Our target is the peptidase C39 domain of FapD, a probable functional amyloid protease from Pseudomonas fluorescens. The site is a patch where helices, loops and strands meet, offering hydrophobic side chains, accessible backbone and a few charges.

Here is the target sequence: QKTDFSCGAAALATILRQAYWLDVDEEHVIKGMLVNADQDLVRTQGFSMLDMKRYLESIGMRARGYKIGPDTLLTVKIPVVVLVEIRGYKHFVVMQRAEKDWVYIGDPVLGNKRLSRDDFLAGWNGIVFAV

The binder is a nanobody of 121 residues, and it starts as: QVQLVESGGALVQPGGSLRLSCAASGFTFSIFIMRWYRQAPGKEREWVAGIRAGNGSTKYEDSVKGRFTISRDDARNTVYLQMNSLKPEDTAVYYCAKPEYFGGRIEGFYWGQGTQVTVSS

A model of the two together, with the target as the first chain:
């Protein structure tokens, strides 16, 4: 089973490097998130959004999770981290933008791609994580 | 909590040199870009120089290129501005700045108290 262990860290590192030019990679993020994490839980279930928020705050950044509806999704104008079920597995991905028919994502495993709006919504818990 | 403390400002004659320092704390200094700004009397605060983390690439406002050098010491959490060939128009309060990031952009800056540089004969 691919775990969320590294995909959350990879998604976060992508935003930090591309949007903010921070000198971090996935390894830096993983190590930083492990400082306050329950390591047994991370090993079995991967990092949570709370782990990501704690890490960001520890390095001097802000983070917020928002529960939003499908219509509000079209108004998101910034890259966010979302948790999406793809092929029966939950993955943290960067949502780059949402359009009426398509949602564009950067998946740490699968690369840049788009999902139909219906497929995205079926696998999404309604939370966007802004950094 | 983010703190930035500038030092090294002084009165100096035209053509002279100064080195400014900015001590940083309350964040992971080594991963962030850092910038210097200045504000002359009666004018808006203007960007002077910036330095990236990692490879240390630098950028400068056109009027200071070739005269000012920004550098950083990640072990000491300090950013520097070496100012050479100083001119009266360089007279200003100098501030170091750390960007405040959110929503895919810089929303503002954390500032220090500033250090006064006066270039006068």
């Amino acid at each position: 089973q691919k775990t969320d262990f590294s995909c959350g860290a990879a998604a976060l590192a992508t935003i930090l490097r591309q949007a903010y030019w921070l000198d971090v990679d996935e390894e830096h993020v993983i190590k930083g998130m492990l400082v306050n994490a329950d390591q047994d839980l991370v090993r079995t279930q991967g990092f949570s959004m709370l782990d990501m928020k704690r890490y960001l705050e520890s390095i001097g950044m802000r983070a917020r999770g928002y529960k939003i509806g499908p219509d509000t999704l079209l108004t998101v104008k910034i890259p966010v981290v979302v948790l999406v079920e793809i092929r029966g597995y939950k993955h943290f991905v960067v949502m780059q933008r949402a359009e009426k028919d398509w949602v564009y994502i950067g998946d740490p495993v699968l690369g840049n791609k788009r999902l139909s709006r219906d497929d995205f919504l079926a696998g999404w818990n309604g939370i966007v994580f802004a950094v | 909590q983010v703190q930035l403390v500038e030092s090294g400002g002084a009165l100096v004659q035209p053509g002279g040199s100064l080195r400014l320092s900015c001590a940083a704390s309350g964040f992971t200094f080594s991963i962030f870009i850092m910038r210097w700004y200045r504000q002359a009397p009666g004018k808006e605060r203007e960007w002077v120089a910036g330095i990236r983390a990692g490879n240390g690439s630098t950028k400068y406002e056109d009027s200071v290129k070739g005269r000012f050098t920004i550098s950083r010491d990640d072990a000491r959490n300090t950013v520097y501005l070496q100012m050479n060939s100083l001119k009266p128009e360089d007279t200003a309060v100098y501030y170091c700045a750390k960007p405040e990031y959110f929503g895919g952009r810089i929303e503002g800056f954390y500032w220090g108290q500033g250090t006064q540089v006066t270039v006068s004969s």

We number sequentially along each chain, without an antibody numbering scheme. On the target, keep in mind the stretch from Tyr20 to His28, the helix residue Ile59 with the loop that follows it from Gly60 to Ala63, and the pair Ala130 and Val131. The nanobody approaches mainly through its first and third binding loops, CDR1 and CDR3.

Every structure and outcome here is a computed prediction, and none comes from a laboratory measurement. We compare each design with the parent sequence, meaning the best one up to that point.

## Design 1: Y101M

We begin in CDR3 with Y101M, which is predicted to be neutral. The binder's Tyr101 lies against the target's Tyr20 and Met61. Methionine keeps both partners and reaches Leu22 too, while the binder's Gly104 gains a backbone hydrogen bond with target Val131. A flexible hydrophobic chain can apparently stand in for the ring, but it brings no advantage, so we keep tyrosine.

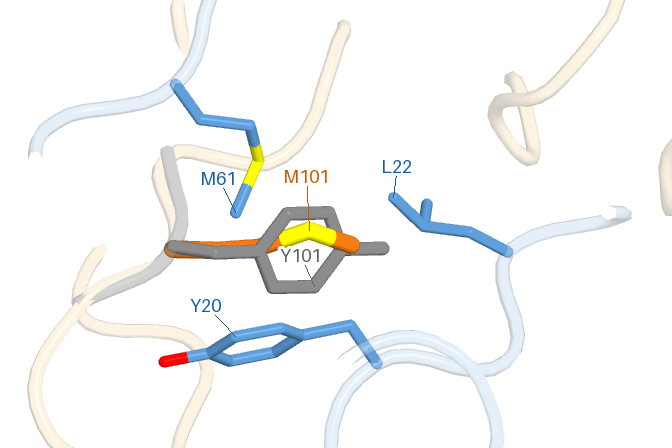
Y101M, with the old side chain in gray, the new one in orange, and the target's Tyr20, Leu22 and Met61 in blue. These views use one predicted model apiece and draw its polar contacts as dashes; only those that persist from model to model count as bonds in the text.

## Design 2: T28A

Over in CDR1, the prediction for T28A is also neutral. Threonine rests against the target's Ile59, and the two share a hydrogen bond between their backbones. Alanine preserves both interactions, which suggests that threonine's hydroxyl and extra methyl contribute little. The parent sequence stays as it is.

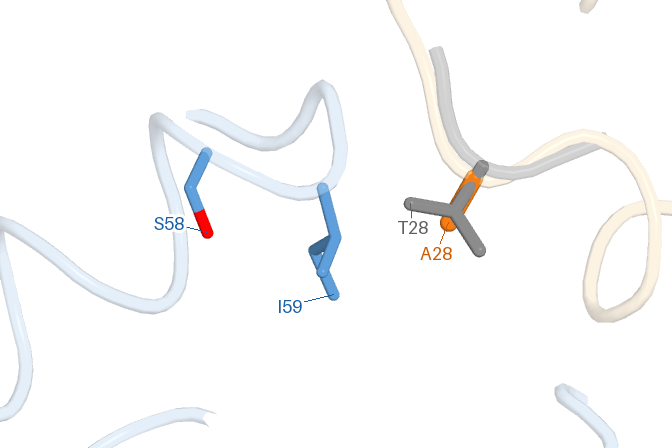
T28A beside the target's Ser58 and Ile59.

## Design 3: G104R

G104R, in CDR3, is predicted to be strongly deleterious. The backbone of Gly104 hydrogen-bonds to the target's Tyr20, but with arginine the nanobody can no longer be placed reliably. Glycine fits tight spaces and allows unusual backbone angles, and a long, charged residue may fail on either count. We leave it behind.

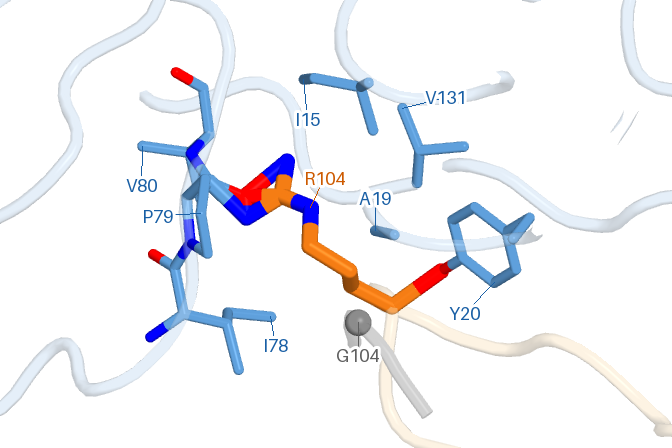
G104R among target residues including Ala19, Tyr20, Ile78, Pro79 and Val131.

## Design 4: F102I

Next in CDR3 comes F102I, and the predicted effect is severely deleterious. Phe102 nestles against the target's Arg62, Ala63, Ala130 and Val131, bridging two separate stretches of chain. Isoleucine yields no trustworthy model of the complex. It is hydrophobic too, but shorter and branched near the backbone, so it probably cannot cover the same surface as a flat ring. Phenylalanine stays.

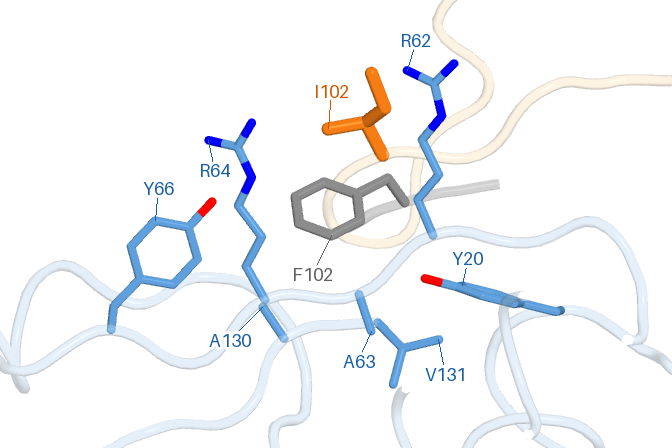
F102I with surrounding target residues, including Arg62, Ala63, Ala130 and Val131.

## Design 5: N55D and E100D

Here N55D in CDR2 arrives with E100D in CDR3, and together they are predicted to be beneficial. Position 55 has no consistent contact with the target before or after. At position 100, aspartate keeps the salt bridge to target Arg62 with a side chain one carbon shorter. Meanwhile, the binder's Ile31 loses its backbone hydrogen bond with target Asp23 and its packing against Asp23 and Ile59.

Those contacts do not explain the gain, and this design alone cannot divide the credit. Both substitutions enter the parent sequence.

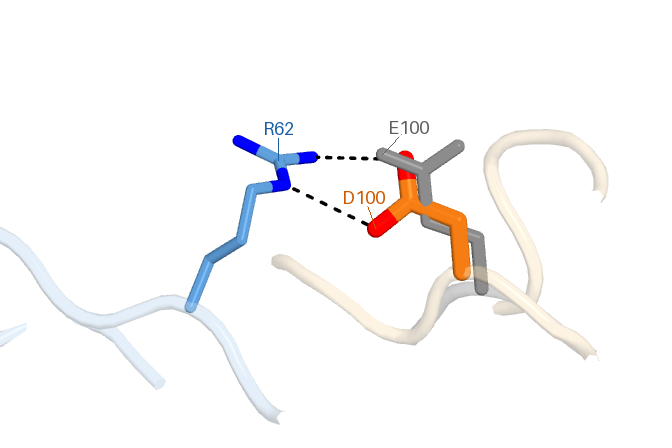
E100D facing the target's Arg62.

## Design 6: K98P

At the base of CDR3, K98P is predicted to be highly deleterious. Lys98 donates a hydrogen bond to the backbone of target Gly60, whereas the proline variant has no dependable placement. Proline lacks the amino group and also constrains the backbone, so the cause could be the lost bond, a distorted loop, or both. We retain lysine.

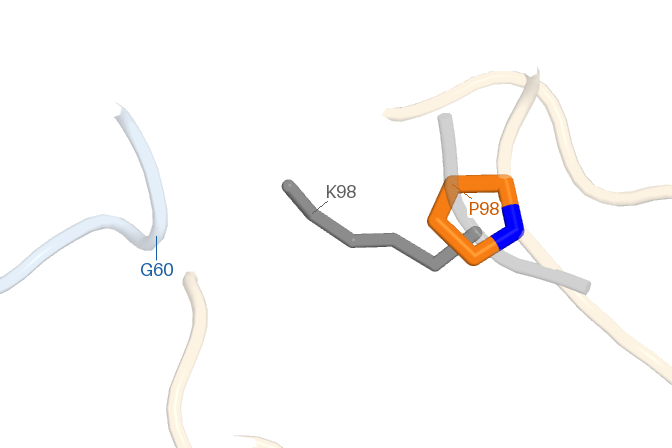
K98P near the target's Gly60, with the variant laid onto the earlier design's pose.

## Design 7: G56R and E107L

Pairing G56R in CDR2 with E107L in CDR3 gives a neutral prediction. Neither glycine nor arginine at 56 steadily engages the target. Glu107, which forms a salt bridge with target Arg62 in the starting design, only grazes it in the current parent sequence, and leucine does likewise. The binder's Ile31 regains contact with target Ile59. Both substituted positions seem peripheral, and neither change is carried forward.

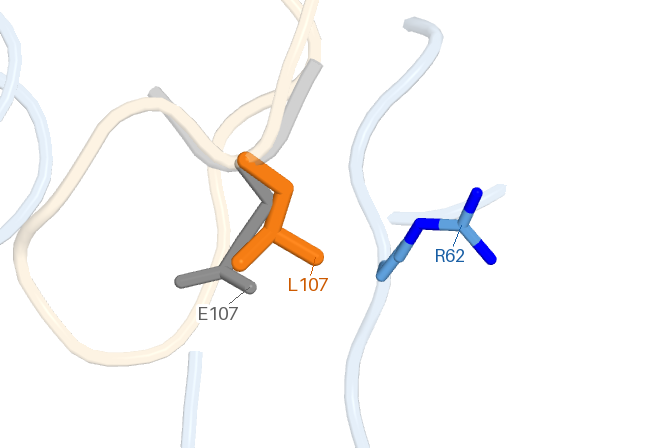
E107L and the target's Arg62.

## Design 8: D100E

D100E puts glutamate back into CDR3 and is predicted to be deleterious. The salt bridge with target Arg62 survives, and the longer chain also packs against that arginine. The binder's Ile31 even recovers its contacts with target Asp23 and Ile59. So more contacts need not mean a better design.

Because Asp55 is still present, this comparison isolates position 100 and favors aspartate, which we keep. Perhaps the shorter link holds the loop in a better position.

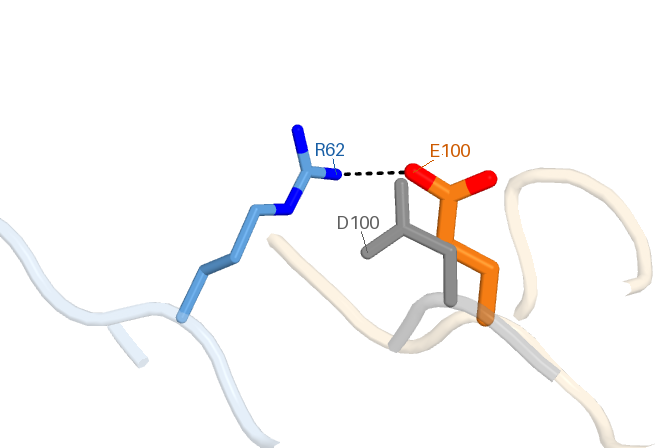
D100E next to the target's Arg62.

## Design 9: G108R

Further along CDR3, G108R comes out as deleterious in the prediction. Neither residue makes a lasting contact with the target. Elsewhere, the binder's Ile31 and Arg52 pick up packing against target Ile59 and Trp21, respectively, and its Glu107 forms a salt bridge with target Arg62. These gains leave the setback unexplained, though the loop may need glycine's flexibility. Gly108 remains.

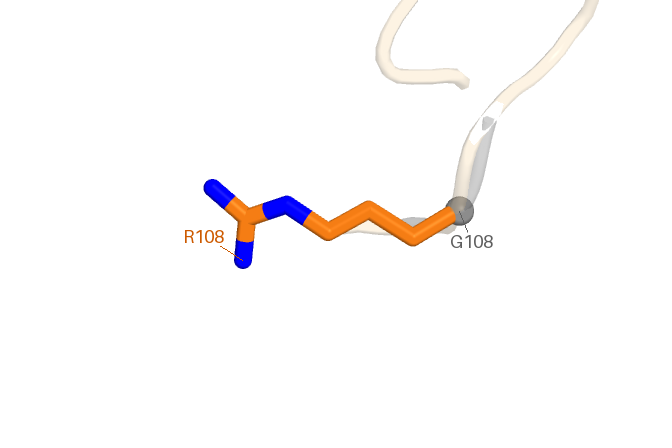
G108R, with no target residue close enough to be drawn.

## Design 10: I31D

Back in CDR1, we see a strongly deleterious prediction for I31D. In the parent sequence, Ile31 leans on the target's Val24; with aspartate, no convincing bound arrangement emerges. A likely reason is the cost of stripping water from a charged group to set it against a hydrophobic surface. We keep isoleucine.

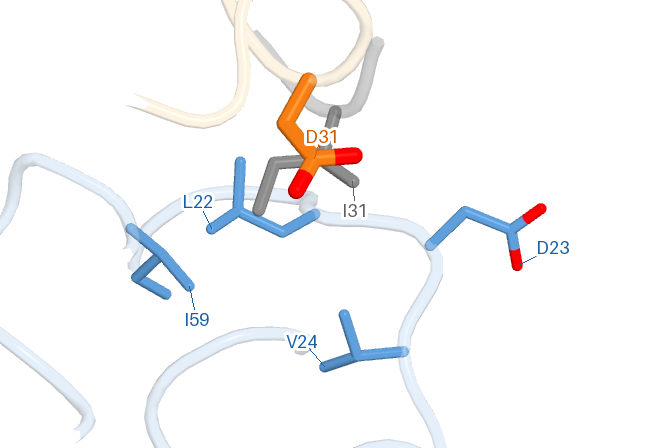
I31D with the target's Leu22, Asp23, Val24 and Ile59.

## Design 11: F102Y

F102Y adds a hydroxyl to the CDR3 ring, and it is predicted to be deleterious. Tyrosine still meets the target's Arg62, Ala130 and Val131 and makes a new hydrogen bond to Tyr66, while binder Ile31 regains target Ile59. But position 102 loses its packing against target Ala63 and the backbone hydrogen bond it makes to Tyr20 in the current parent sequence. Accommodating the hydroxyl may shift the residue enough to outweigh the new bond, and the substitution is dropped.

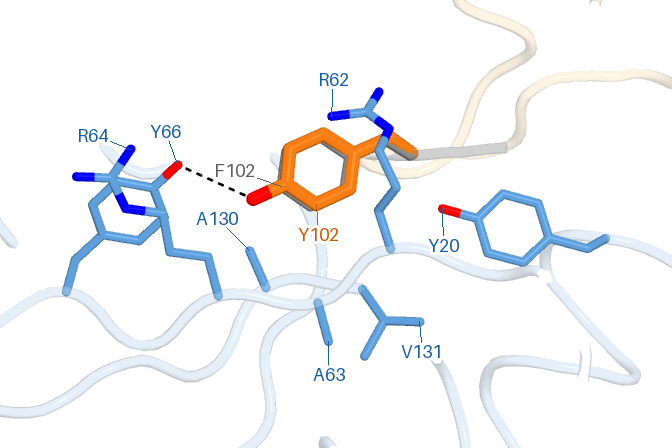
F102Y among target residues including Tyr20, Arg62, Ala63, Tyr66 and Val131.

## Design 12: F32V

The CDR1 substitution F32V is predicted to be severely deleterious. Phe32 sits against three hydrophobic target residues, Leu22, Ile59 and Met61. With valine, the nanobody's position becomes too uncertain for us to read contacts. Valine is presumably too small to span that cluster, so the ring stays.

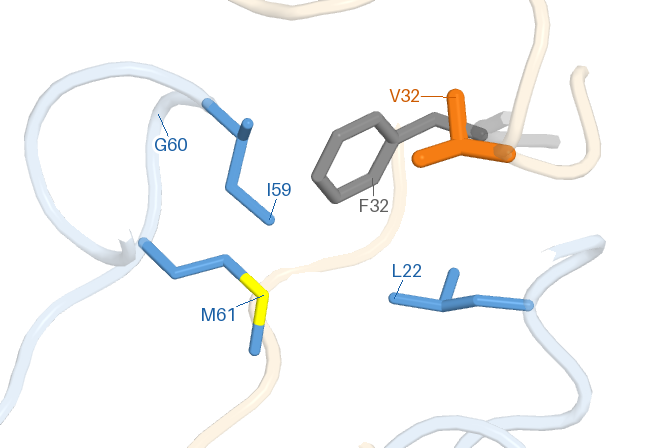
F32V by the target's Leu22, Ile59, Gly60 and Met61.

## Design 13: F102M and Y110Q

F102M and Y110Q, both in CDR3, are jointly predicted to be highly deleterious. Beforehand, Phe102 occupies its patch between target Arg62 and Val131, while Tyr110 only brushes Arg62. Afterward, we have no reliable complex to inspect. Losing the ring at 102 is the natural suspect, given the other variants there, but we cannot separate that from the change at 110. Neither is kept.

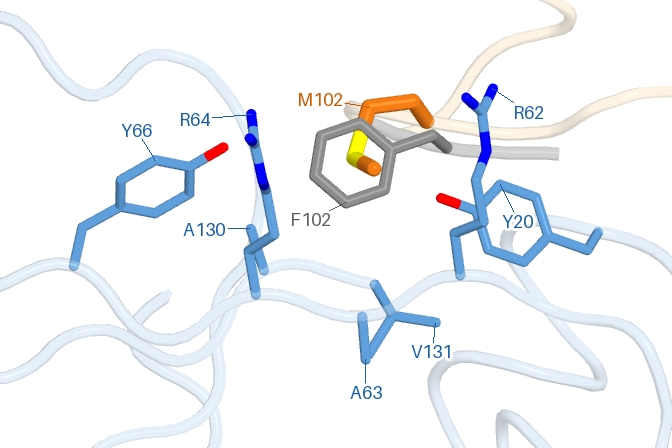
F102M with nearby target residues, including Arg62, Ala63, Ala130 and Val131.

## Design 14: G104D

For G104D in CDR3, the predicted outcome is strongly deleterious. Glycine offers its backbone hydrogen bond to target Tyr20, and aspartate, like arginine earlier, leaves the binding mode unresolved. Since opposite charges both fare badly, the sign of the charge is unlikely to be the issue. Limited room or backbone geometry would explain both results. Glycine stays.

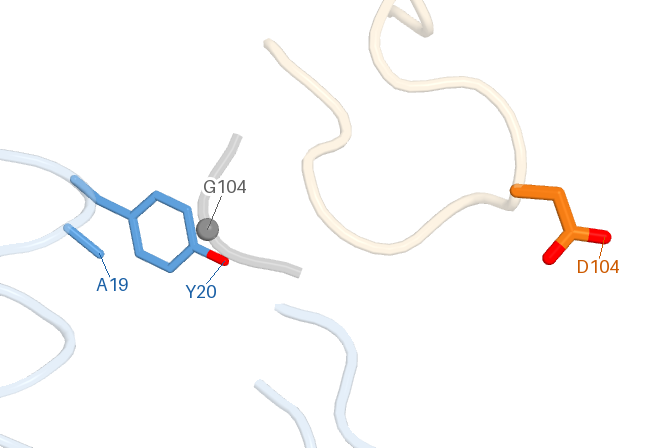
G104D near the target's Ala19 and Tyr20, with the variant laid onto the earlier design's pose.

## Design 15: D100I

D100I, again in CDR3, is predicted to be deleterious. Isoleucine can lie against the target's Arg62, but it cannot form aspartate's salt bridge. The binder's Ile31 regains its contacts with target Asp23 and Ile59, without making up the difference. Taken with the glutamate result, this suggests that both charge and short reach matter, and we hold on to Asp100.

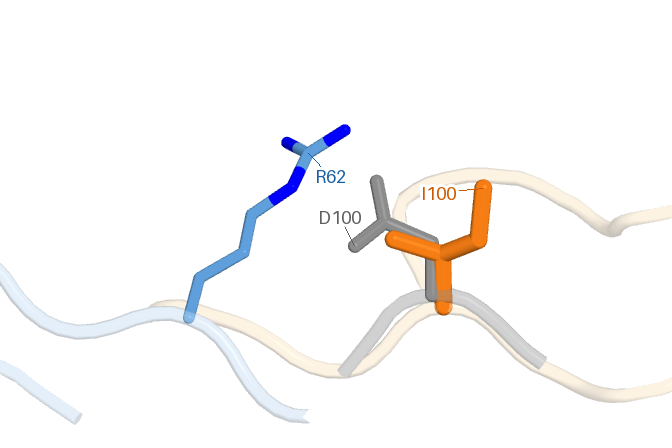
D100I alongside the target's Arg62.

## Design 16: F102L

With F102L in CDR3, the prediction is severely deleterious. Leucine still touches the target's Arg62 and Val131, but loses Ala63, Ala130 and the backbone hydrogen bond to Tyr20. Once more, binder Ile31 recovers its contacts with target Asp23 and Ile59. Leucine covers only part of the ring's patch, supporting the idea that this position needs a particular shape as well as hydrophobicity. The parent sequence is unchanged.

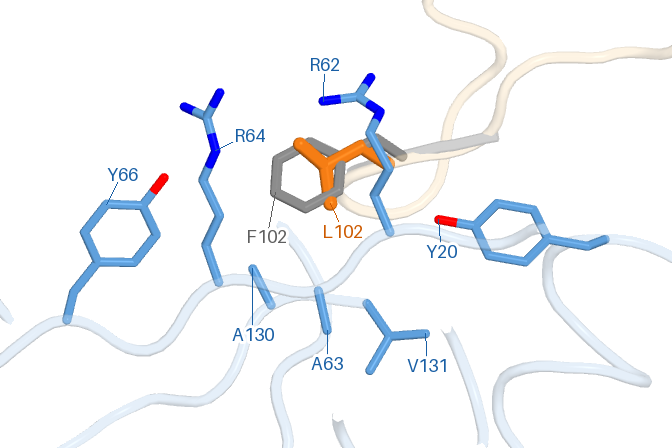
F102L amid target residues including Tyr20, Arg62, Ala63, Ala130 and Val131.

## Design 17: F27Y

F27Y adds a hydroxyl to a CDR1 ring, and it is predicted to be beneficial. Either ring only skims the target's Ser58, Ile59 and Gly60. The differences appear elsewhere, as the binder's Phe32 and Lys98 both gain packing against target Gly60. The effect may therefore be indirect, through a small adjustment in how the loops sit. Tyr27 joins the parent sequence.

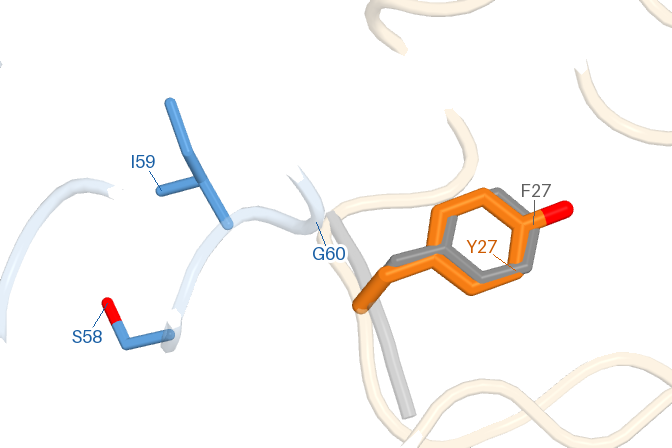
F27Y near the target's Ser58, Ile59 and Gly60.

## Design 18: T28W

Next door in CDR1, T28W is predicted to be beneficial. Tryptophan keeps threonine's backbone hydrogen bond and packing with target Ile59, and extends to the target's Val24 and His28. The binder's Ile31 gives up its own contact with Val24. Recall that alanine is neutral here: it seems that small residues leave a surface unused, which the broad indole ring can cover. We carry Trp28 forward.

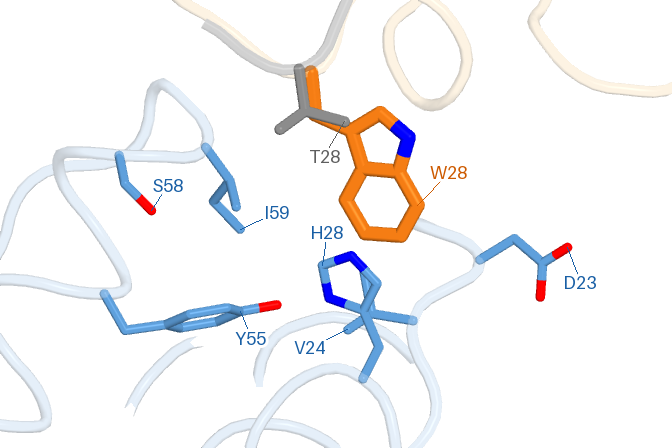
T28W with target residues including Val24, His28, Tyr55 and Ile59.

## What the predictions favor

Design 18 is the best overall, carrying F27Y, T28W, N55D and E100D. It is predicted to be far better than the starting nanobody, and its interface is modelled with confidence.

Its sequence is: QVQLVESGGALVQPGGSLRLSCAASGYWFSIFIMRWYRQAPGKEREWVAGIRAGDGSTKYEDSVKGRFTISRDDARNTVYLQMNSLKPEDTAVYYCAKPDYFGGRIEGFYWGQGTQVTVSS

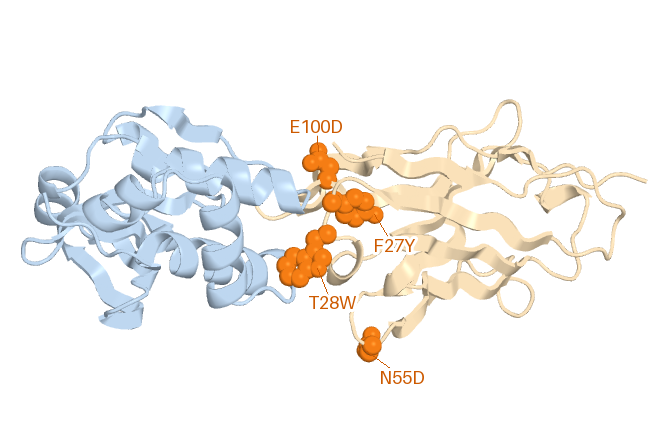
The whole final complex, with the target in pale blue, the binder in pale orange, and side chains that differ from the start as orange spheres.

So what does this target want from a binder? In CDR1, the predictions favor large hydrophobic side chains. Trp28 covers the target's Val24, His28 and Ile59, Phe32 spans its Leu22 and Ile59 through Met61, and Ile31 ends up against its Leu22. At the rim, tyrosine is preferred to phenylalanine at binder position 27.

In CDR3, they favor Lys98 bonding to the backbone of target Gly60, the short acidic Asp100 pairing with target Arg62, and a plain phenyl ring at 102 against target Arg62, Ala63, Ala130 and Val131. Position 101 accepts tyrosine or methionine. Gly103 and Gly104 present their backbones to target Tyr20, with Gly103 also bonding to Val131, although only Gly104 is tested by substitution.

The predictions argue against aspartate at 31, a small side chain at 32, proline at 98, a longer or uncharged residue at 100, and any of the tested replacements for Phe102. They also favor keeping glycine at 104 and 108, even though the latter has no steady contact with the target.